# Fitting an antibody Fv to a RelE/ParE family toxin

A protein surface that mixes charged and nonpolar side chains poses a double problem: a binder must cover the greasy patches without stranding the charges between them. The target here, a type II toxin-antitoxin system RelE/ParE family toxin from Fangia hongkongensis, presents such a mixture across its helices and loops.

Target sequence: MIKTFKHKGLKQLWEHGVSRGVQQKHVEKLLSILTALDNISNEQEILTLFYRLRPHQLHGKRNSWALDVNGNWRLTFELIDGDVYIVDYRDYH

Starting antibody Fv: VH: EVKLVESGGGLVQPGGSLRLSCATSGFTFDDYIMAWVRQPPGKALEWLAFISDNDYRTTTDYSASVKGRFTISRDNSQSILYLQMNTLRAEDSATYYCARLPTEDDDDEYWGQGTLVTVSA VL: QVLMTQTPLSLPVSLGDQASISCRSSQSLLGERLWLFLEWYLQKPGQSPKLLIYKVSDRASGVPDRFSGSGSGTDFTLKISRVEAEDLGVYYCFQIVAGSLTFGGGTKLEIK

Computed backbone of the complex, before any changes:
Amino acid sequence: MIKTFKHKGLKQLWEHGVSRGVQQKHVEKLLSILTALDNISNEQEILTLFYRLRPHQLHGKRNSWALDVNGNWRLTFELIDGDVYIVDYRDYH
Amino acid sequence: EVKLVESGGGLVQPGGSLRLSCATSGFTFDDYIMAWVRQPPGKALEWLAFISDNDYRTTTDYSASVKGRFTISRDNSQSILYLQMNTLRAEDSATYYCARLPTEDDDDEYWGQGTLVTVSA
Amino acid sequence: QVLMTQTPLSLPVSLGDQASISCRSSQSLLGERLWLFLEWYLQKPGQSPKLLIYKVSDRASGVPDRFSGSGSGTDFTLKISRVEAEDLGVYYCFQIVAGSLTFGGGTKLEIK
Repeated sequence: MIKTFKHKGLKQLWEHGVSRGVQQKHVEKLLSILTALDNISNEQEILTLFYRLRPHQLHGKRNSWALDVNGNWRLTFELIDGDVYIVDYRDYH
Repeated sequence: EVKLVESGGGLVQPGGSLRLSCATSGFTFDDYIMAWVRQPPGKALEWLAFISDNDYRTTTDYSASVKGRFTISRDNSQSILYLQMNTLRAEDSATYYCARLPTEDDDDEYWGQGTLVTVSA
Repeated sequence: QVLMTQTPLSLPVSLGDQASISCRSSQSLLGERLWLFLEWYLQKPGQSPKLLIYKVSDRASGVPDRFSGSGSGTDFTLKISRVEAEDLGVYYCFQIVAGSLTFGGGTKLEIK
């Protein structure tokens, strides 16, 4: 289950359906990814569920994952005991 | 040109072992998630194992049918994918394919030609 | 455990006909937001499978526009608007649900 967010606009989108804190063109894809993250149990499911998003662990950060969502935009999170923490969404130029 | 070529198939007795190889060329091997898929004669495709494109740490996943018996691995320096198959059973008889999974930037999926494994007394 | 049921098992056609192949999952594929995870493959005789459709409806590179995919929830369809000889073979749907990766049983598209 998703427990915490770093990105406030994404948190508002997920918890309240309020999209003004994210780009409108990204809303549907972000909601799809968040729905899947809320349902995963382990890191192996990250590979199979998101394989087209080039899932990878962040070097030097235990349990941290990144997904390539759109262009240079990445969604990052930590997976700890089946729960998802510190969900963030940023442009990585 | 992207190429994937499987090898190492053949006839083996039940309880035996084989190691399959998938030699790759024409792309940056390290950047892609790789997989093994099999197809028993006249039957549907079955995904067996995935291995990540992680620069630092390799993450793997297996189907329940082969977990504990099969091991996927990769040699990024030689651009070769492997499948170590132990404790083979008659139901493991199939054509085995390696596959390169697509990404958002490269949406083409490539499969090798397959290598036949026959497990028979 | 998610089961993928394809119908029909065999679909005889004449060249130029429209063909429709159905794929049904035993569980919802995490709703419409996760429809990214349904794909269609074609395996021609003596060849390895090739990806046709991903994300339910997106055509892979080089796939003609006579192929279209649709569906949501548990029901998914591949349509071929005008069957050509190069389209003959076995079609598989493929799904990813958390913890499960499943091909359908296949649909053989063949000439009457």

All structures and effects on binding described here are computed, not measured. Binder residues are marked HC (heavy chain) or LC (light chain) and numbered sequentially along each chain. The starting design has no reliably modelled position on the target.

## CDR-H2 and the CDR3 loops

The first variant, HC p.Arg57His in CDR-H2, raises predicted affinity. The complex now takes a defined shape, with HC His57 hydrogen bonding to target Glu43 and resting against target Gln57. The compact imidazole may suit this polar spot, but there is no dependable view of the arginine for comparison. This becomes the best design so far.

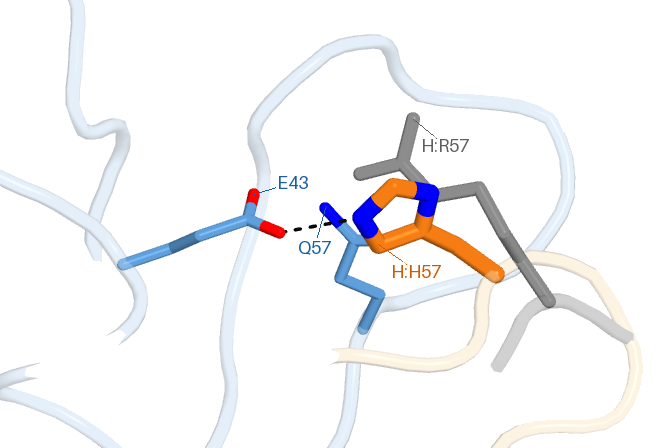
HC p.Arg57His beside target Glu43 and Gln57, with the old side chain gray, the new one orange and target residues blue. Each close-up shows one of several predicted models, with close polar atoms joined by dashes; a bond that most other predictions lack is treated as absent in the text.

HC p.Asn54Asp/p.Leu101Phe with LC p.Leu101Gly, spanning CDR-H2 and both CDR3 loops, strongly disfavors predicted binding and leaves the docking uncertain. Beforehand, HC Asn54 hydrogen bonds to the backbone of target Gln57, HC Leu101 lies against target Tyr51, and LC Leu101 against target Thr48. Aspartate lacks the amide donor, phenylalanine adds bulk and glycine removes a side chain, so any could be responsible. None is kept.

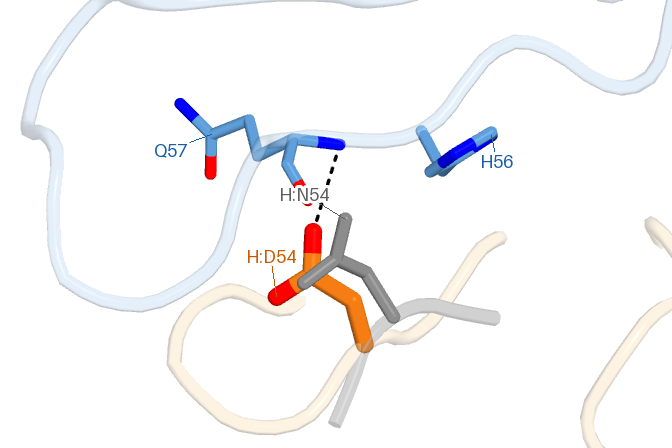
HC p.Asn54Asp near target His56 and Gln57.

HC p.His57Arg with LC p.Ile96Val/p.Val97Tyr in CDR-L3 is predicted to weaken binding, and no reliable complex emerges. The reversion removes the histidine that bonds to target Glu43. Valine shortens LC Ile96, which contacts target Thr48, Leu49 and Tyr51, while tyrosine enlarges a residue that only grazes target Leu49. Their effects cannot be separated, and the variant is dropped.

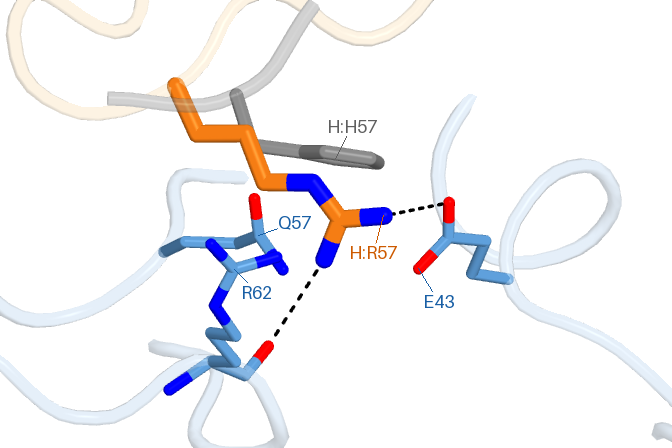
HC p.His57Arg with target Glu43, Gln57 and Arg62.

After HC p.Pro102Ile and LC p.Tyr54Ala, the binder is expected to hold the target far more loosely than the best design so far. HC Pro102 in CDR-H3 sits against target Tyr51 and Arg52, and the framework residue LC Tyr54 also leans on that arginine. Losing both rings plausibly removes its support, although the new arrangement is too uncertain to inspect. Both original residues stay.

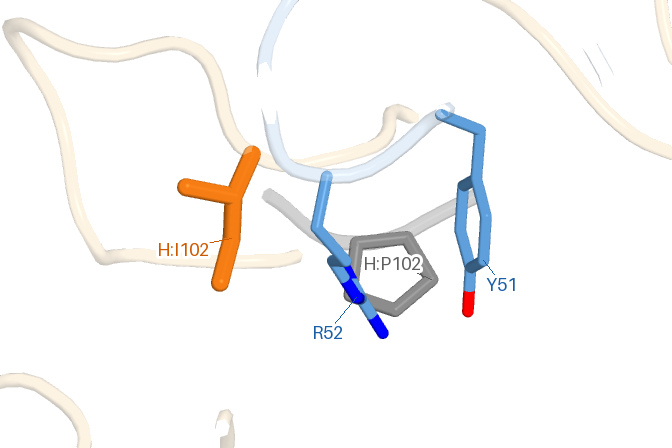
HC p.Pro102Ile beside target Tyr51 and Arg52.

## The light chain and the target loop from Tyr51 to His59

LC p.Phe37Asn in CDR-L1 increases predicted affinity and is carried forward. Both side chains merely brush target Leu49. Elsewhere, HC Asp61 gains contact with target Thr48, while HC Glu104 stops packing against target Arg52. These shifts do not clearly explain the gain, though a small amide may fit better than a large ring that contributes little.

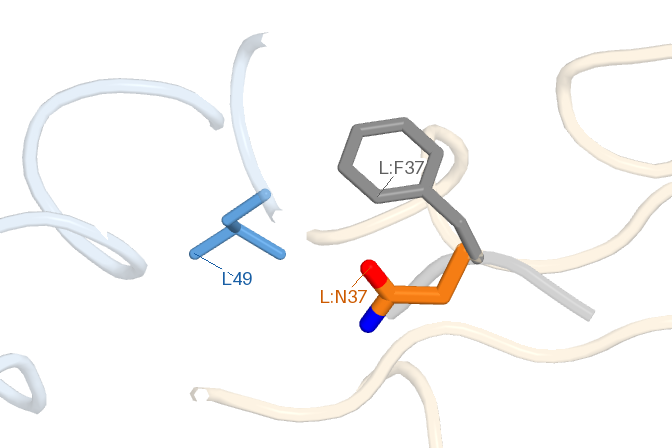
LC p.Phe37Asn near target Leu49.

HC p.Tyr56Met with LC p.Tyr54Pro is heavily unfavorable to modelled binding and is discarded. In CDR-H2, the methionine still contacts target His59, as the tyrosine does. LC Pro54, however, scarcely reaches target Arg52, and HC Thr59 loses its hydrogen bond and packing with target Glu43. The damage thus appears at separate parts of the site and cannot be assigned to one substitution.

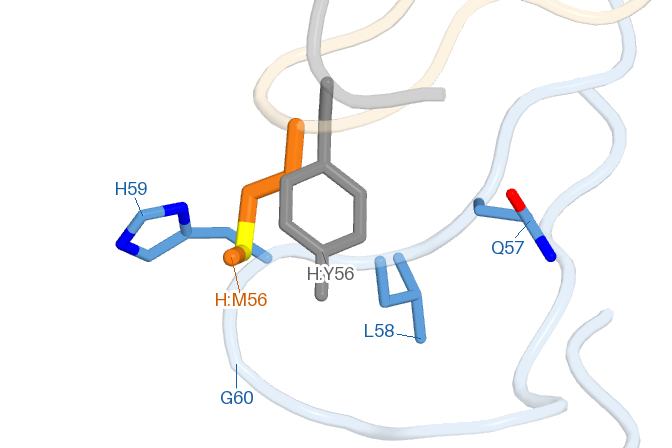
HC p.Tyr56Met with target Gln57, Leu58, His59 and Gly60.

HC p.Pro102Ile with LC p.Tyr54Arg/p.Lys55Phe greatly weakens predicted binding, leaving no trustworthy placement. Replacing LC Lys55 in CDR-L2 removes a positive charge near target Lys29, which in principle is helpful. But the variant again gives up the proline and tyrosine around target Arg52, and may set another arginine beside it. The set is not retained.

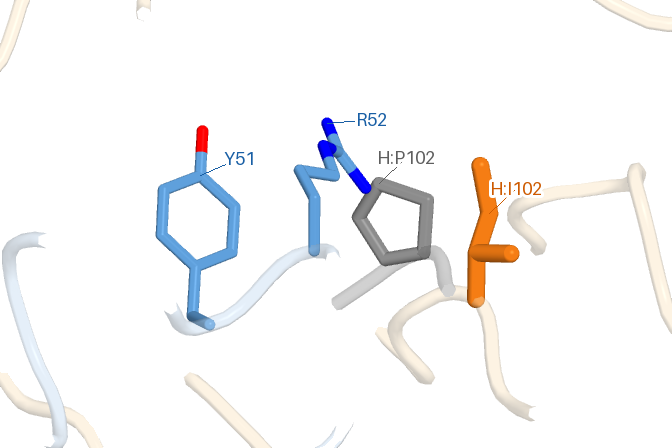
HC p.Pro102Ile next to target Tyr51 and Arg52.

With HC p.Tyr56Met/p.His57Tyr/p.Thr59Ser, all in CDR-H2, the computed hold on the target is much looser and the docking is unresolved. In the best design so far, HC Tyr56 meets target His59, HC His57 and HC Thr59 hydrogen bond to target Glu43, and the threonine also touches target Leu47. Serine keeps a hydroxyl but lacks the methyl group, so lost packing is one possible cause among several. The loop stays as it was.

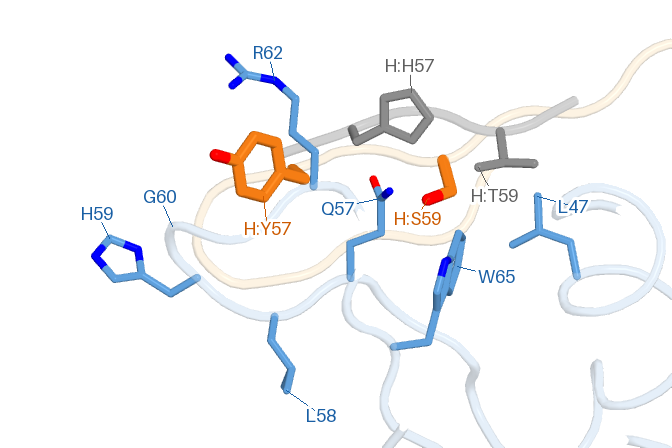
HC p.His57Tyr/p.Thr59Ser among target Leu47, Gln57, His59 and Trp65.

HC p.Asp53Pro in CDR-H2 leaves predicted affinity about level. The aspartate only skims target Arg54 and Pro55, and the proline skims just the latter. HC Glu104 regains packing on target Arg52, while HC His57 loses its bond to target Glu43 and HC Asp61 leaves target Thr48. These changes may offset one another, and the substitution is not adopted here.

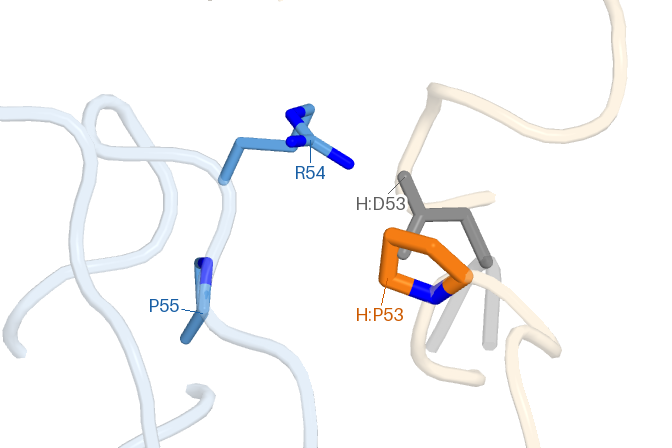
HC p.Asp53Pro near target Arg54 and Pro55.

LC p.Glu39Tyr in CDR-L1 sharply disfavors binding in the prediction, and the binder no longer has a well-defined position. LC Glu39 hydrogen bonds to target Tyr51. A bulky neutral ring probably cannot reproduce the geometry of that carboxylate. Because the substitution comes alone, it gives direct evidence for keeping the glutamate.

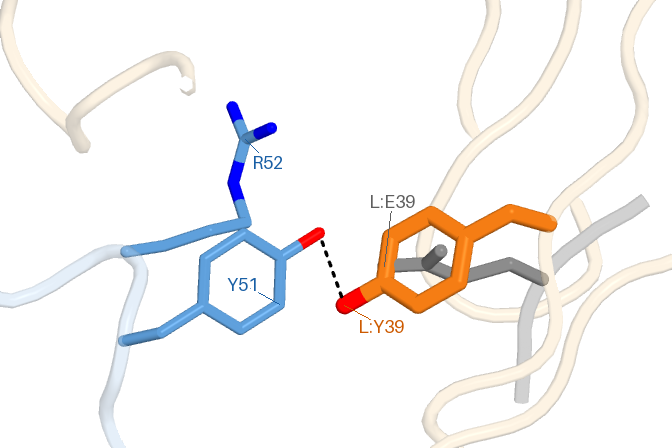
LC p.Glu39Tyr beside target Tyr51 and Arg52.

HC p.Asp53Pro/p.His57Arg with LC p.Leu34Gln strengthens predicted binding, and all are carried forward. HC Pro53, like the aspartate, lightly touches target Arg54 and Pro55. HC Arg57 hydrogen bonds to target Gln57, whereas the histidine bonds to target Glu43, and HC Thr59 gains packing on target Trp65. In CDR-L1, LC Gln34 gives up the leucine's contact with target Thr35 and just reaches target Ser32. The proline alone is neutral, so the gain presumably needs one or both of its companions. Arginine at HC position 57 is evidently acceptable in this setting.

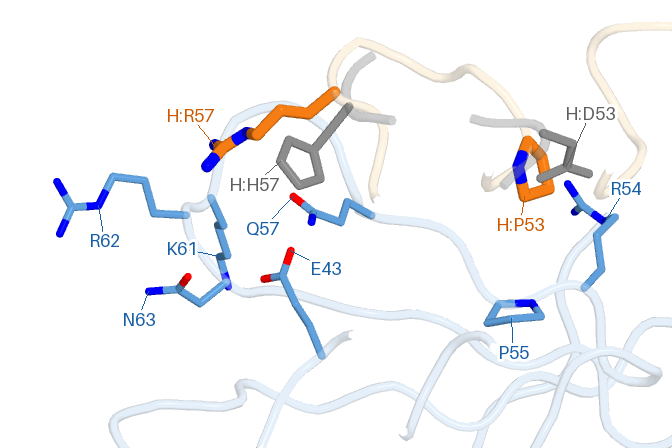
HC p.Asp53Pro/p.His57Arg with target Glu43, Arg54, Pro55 and Gln57.

## Around target Arg52

After HC p.Thr103Ser in CDR-H3, the binder is modelled as gripping less tightly than the best design so far. The threonine packs against target Arg54, whereas serine makes only a glancing contact with target Arg52. The missing methyl group may supply packing or help shape the loop, and threonine stays.

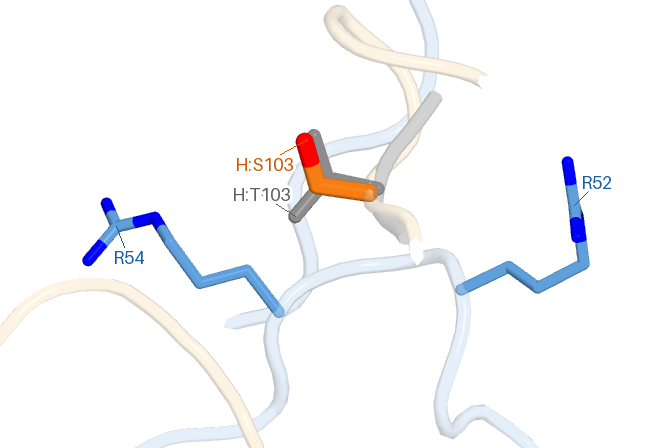
HC p.Thr103Ser with target Arg52 and Arg54.

LC p.Tyr54Lys lowers predicted affinity and is set aside. Lysine still lies against target Arg52, but it brings a positive charge close to it. HC Glu104 gains packing on that arginine and LC Glu39 forms a salt bridge with it, apparently without compensating. Together with the earlier alanine, proline and arginine variants, which carry other substitutions too, this suggests that a neutral aromatic face suits the position.

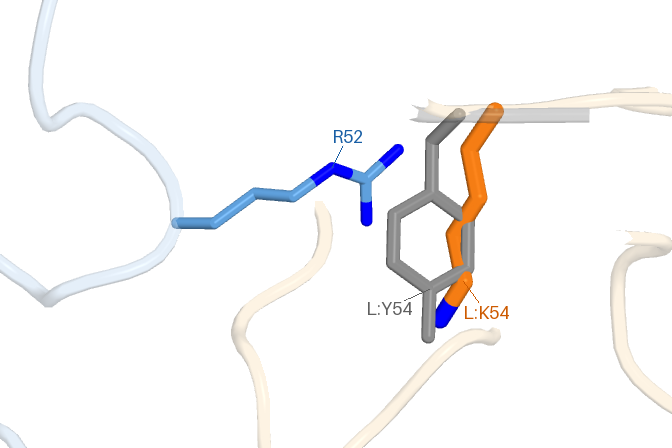
LC p.Tyr54Lys beside target Arg52.

HC p.Glu104Asp in CDR-H3 favors predicted binding and is kept. Both acids form a salt bridge with target Lys29 and a backbone-to-backbone hydrogen bond with target Arg52. Aspartate loses packing on target Leu53 but adds a salt bridge to target Arg52, as does HC Asp107. LC Asn37 gains a hydrogen bond to the backbone of target Thr48, while LC Ile96 leaves target Leu49. The shorter side chain seems to allow better charge pairing without changing the net charge.

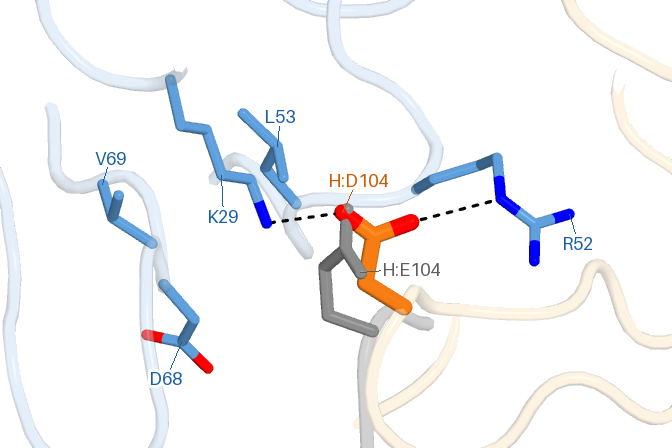
HC p.Glu104Asp among target Lys29, Arg52, Leu53 and Asp68.

## The CDR-H2 turn and the CDR1 loops

HC p.Asn54Gly in CDR-H2 is computed to strengthen binding and joins the design. The asparagine's hydrogen bond to the backbone of target Gln57 disappears, and glycine only grazes target His56. Its neighbors, however, close in: HC Pro53 now packs on target Arg54 and Pro55, and HC Tyr56 on target Gln57. Glycine's small size and backbone freedom probably let the turn settle, outweighing the lost bond.

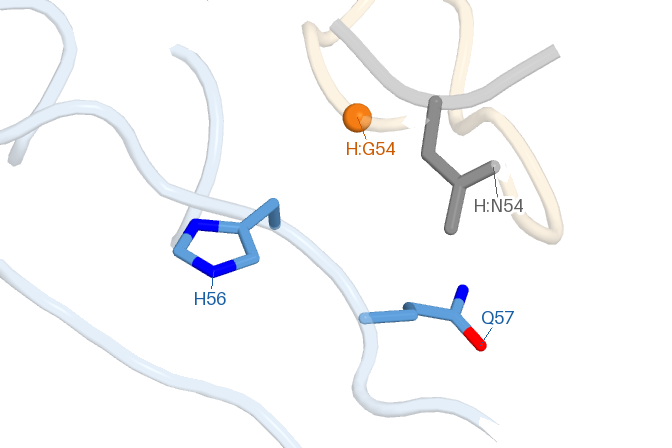
HC p.Asn54Gly near target His56 and Gln57.

After HC p.Ile33Val and LC p.Trp35Leu, the binder is predicted to hold on more tightly, and both are kept. In CDR-H1, valine preserves the isoleucine's contacts with target Leu47, Tyr51 and Pro55. In CDR-L1, the tryptophan packs against target Ser32, Ile33, Leu49, Phe50 and Leu53 and bonds to the backbone of target Leu49, whereas leucine barely meets target Ser32 and Leu49.

HC Asp104 also loses its salt bridge to target Arg52, and LC Asn37 its packing on target Tyr51. An unfavorable approach between HC Asp105 and target Asp68 disappears, which may help, but the contacts largely leave this gain unexplained, and neither substitution can be credited alone.

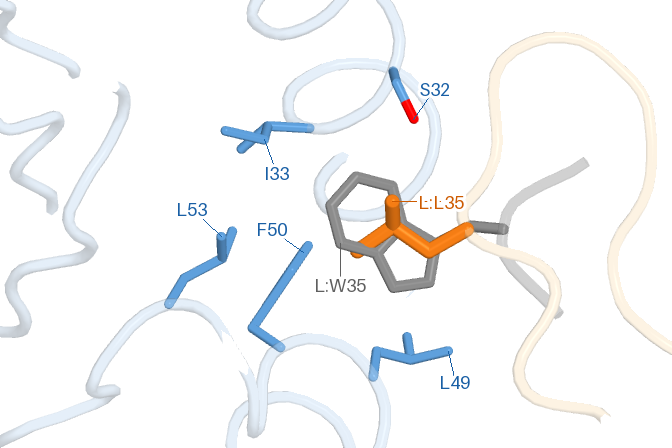
LC p.Trp35Leu with target Ser32, Ile33, Leu49, Phe50 and Leu53.

## The assembled interface

The best design overall carries HC p.Ile33Val/p.Asp53Pro/p.Asn54Gly/p.Glu104Asp and LC p.Leu34Gln/p.Trp35Leu/p.Phe37Asn, with HC position 57 back at its original arginine. Its interface is modelled with confidence, and its predicted binding is far better than that of the starting design.

Final sequence: VH: EVKLVESGGGLVQPGGSLRLSCATSGFTFDDYVMAWVRQPPGKALEWLAFISPGDYRTTTDYSASVKGRFTISRDNSQSILYLQMNTLRAEDSATYYCARLPTDDDDDEYWGQGTLVTVSA VL: QVLMTQTPLSLPVSLGDQASISCRSSQSLLGERQLLNLEWYLQKPGQSPKLLIYKVSDRASGVPDRFSGSGSGTDFTLKISRVEAEDLGVYYCFQIVAGSLTFGGGTKLEIK

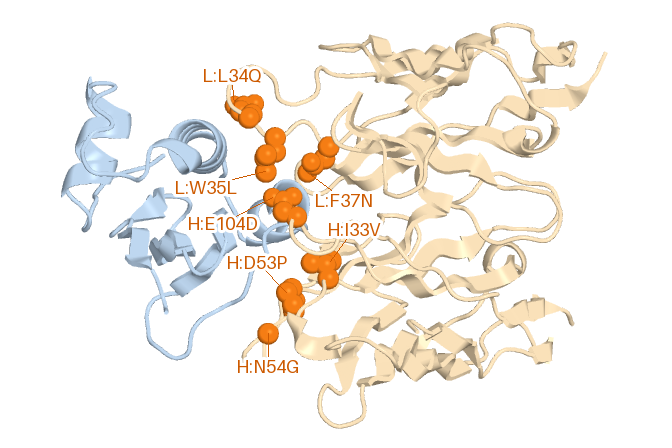
The final complex, with the target pale blue, the binder pale orange and side chains that differ from the start as orange spheres.

The predictions favor an interface centered on target Tyr51 and Arg52. The tyrosine takes nonpolar packing from HC Val33, HC Leu101, HC Pro102 and LC Ile96, plus a hydrogen bond from LC Glu39. The arginine is best served by a neutral ring at LC Tyr54 and a nearby acid at HC Asp107. Threonine is preferred over serine at HC position 103, and a short acid at HC position 104 pairs with target Lys29.

Around this center, the models favor a small amide at LC position 37, which bonds to the backbone of target Thr48 and Leu49. In CDR-H2 they favor glycine at HC position 54, with HC Pro53 against target Arg54 and Pro55, and HC Tyr56 along target Gln57 to His59. HC Thr59 combines hydrogen bonds to target Glu43 and Gln57 with packing on target Leu47 and Trp65, although its contribution is never tested alone.

The predictions argue against a positive charge at LC position 54, an aromatic ring in place of LC Glu39, and removing both rings that flank target Arg52. They also caution against keeping a large side chain simply because it touches more of the target, since several of the predicted gains here come with smaller ones.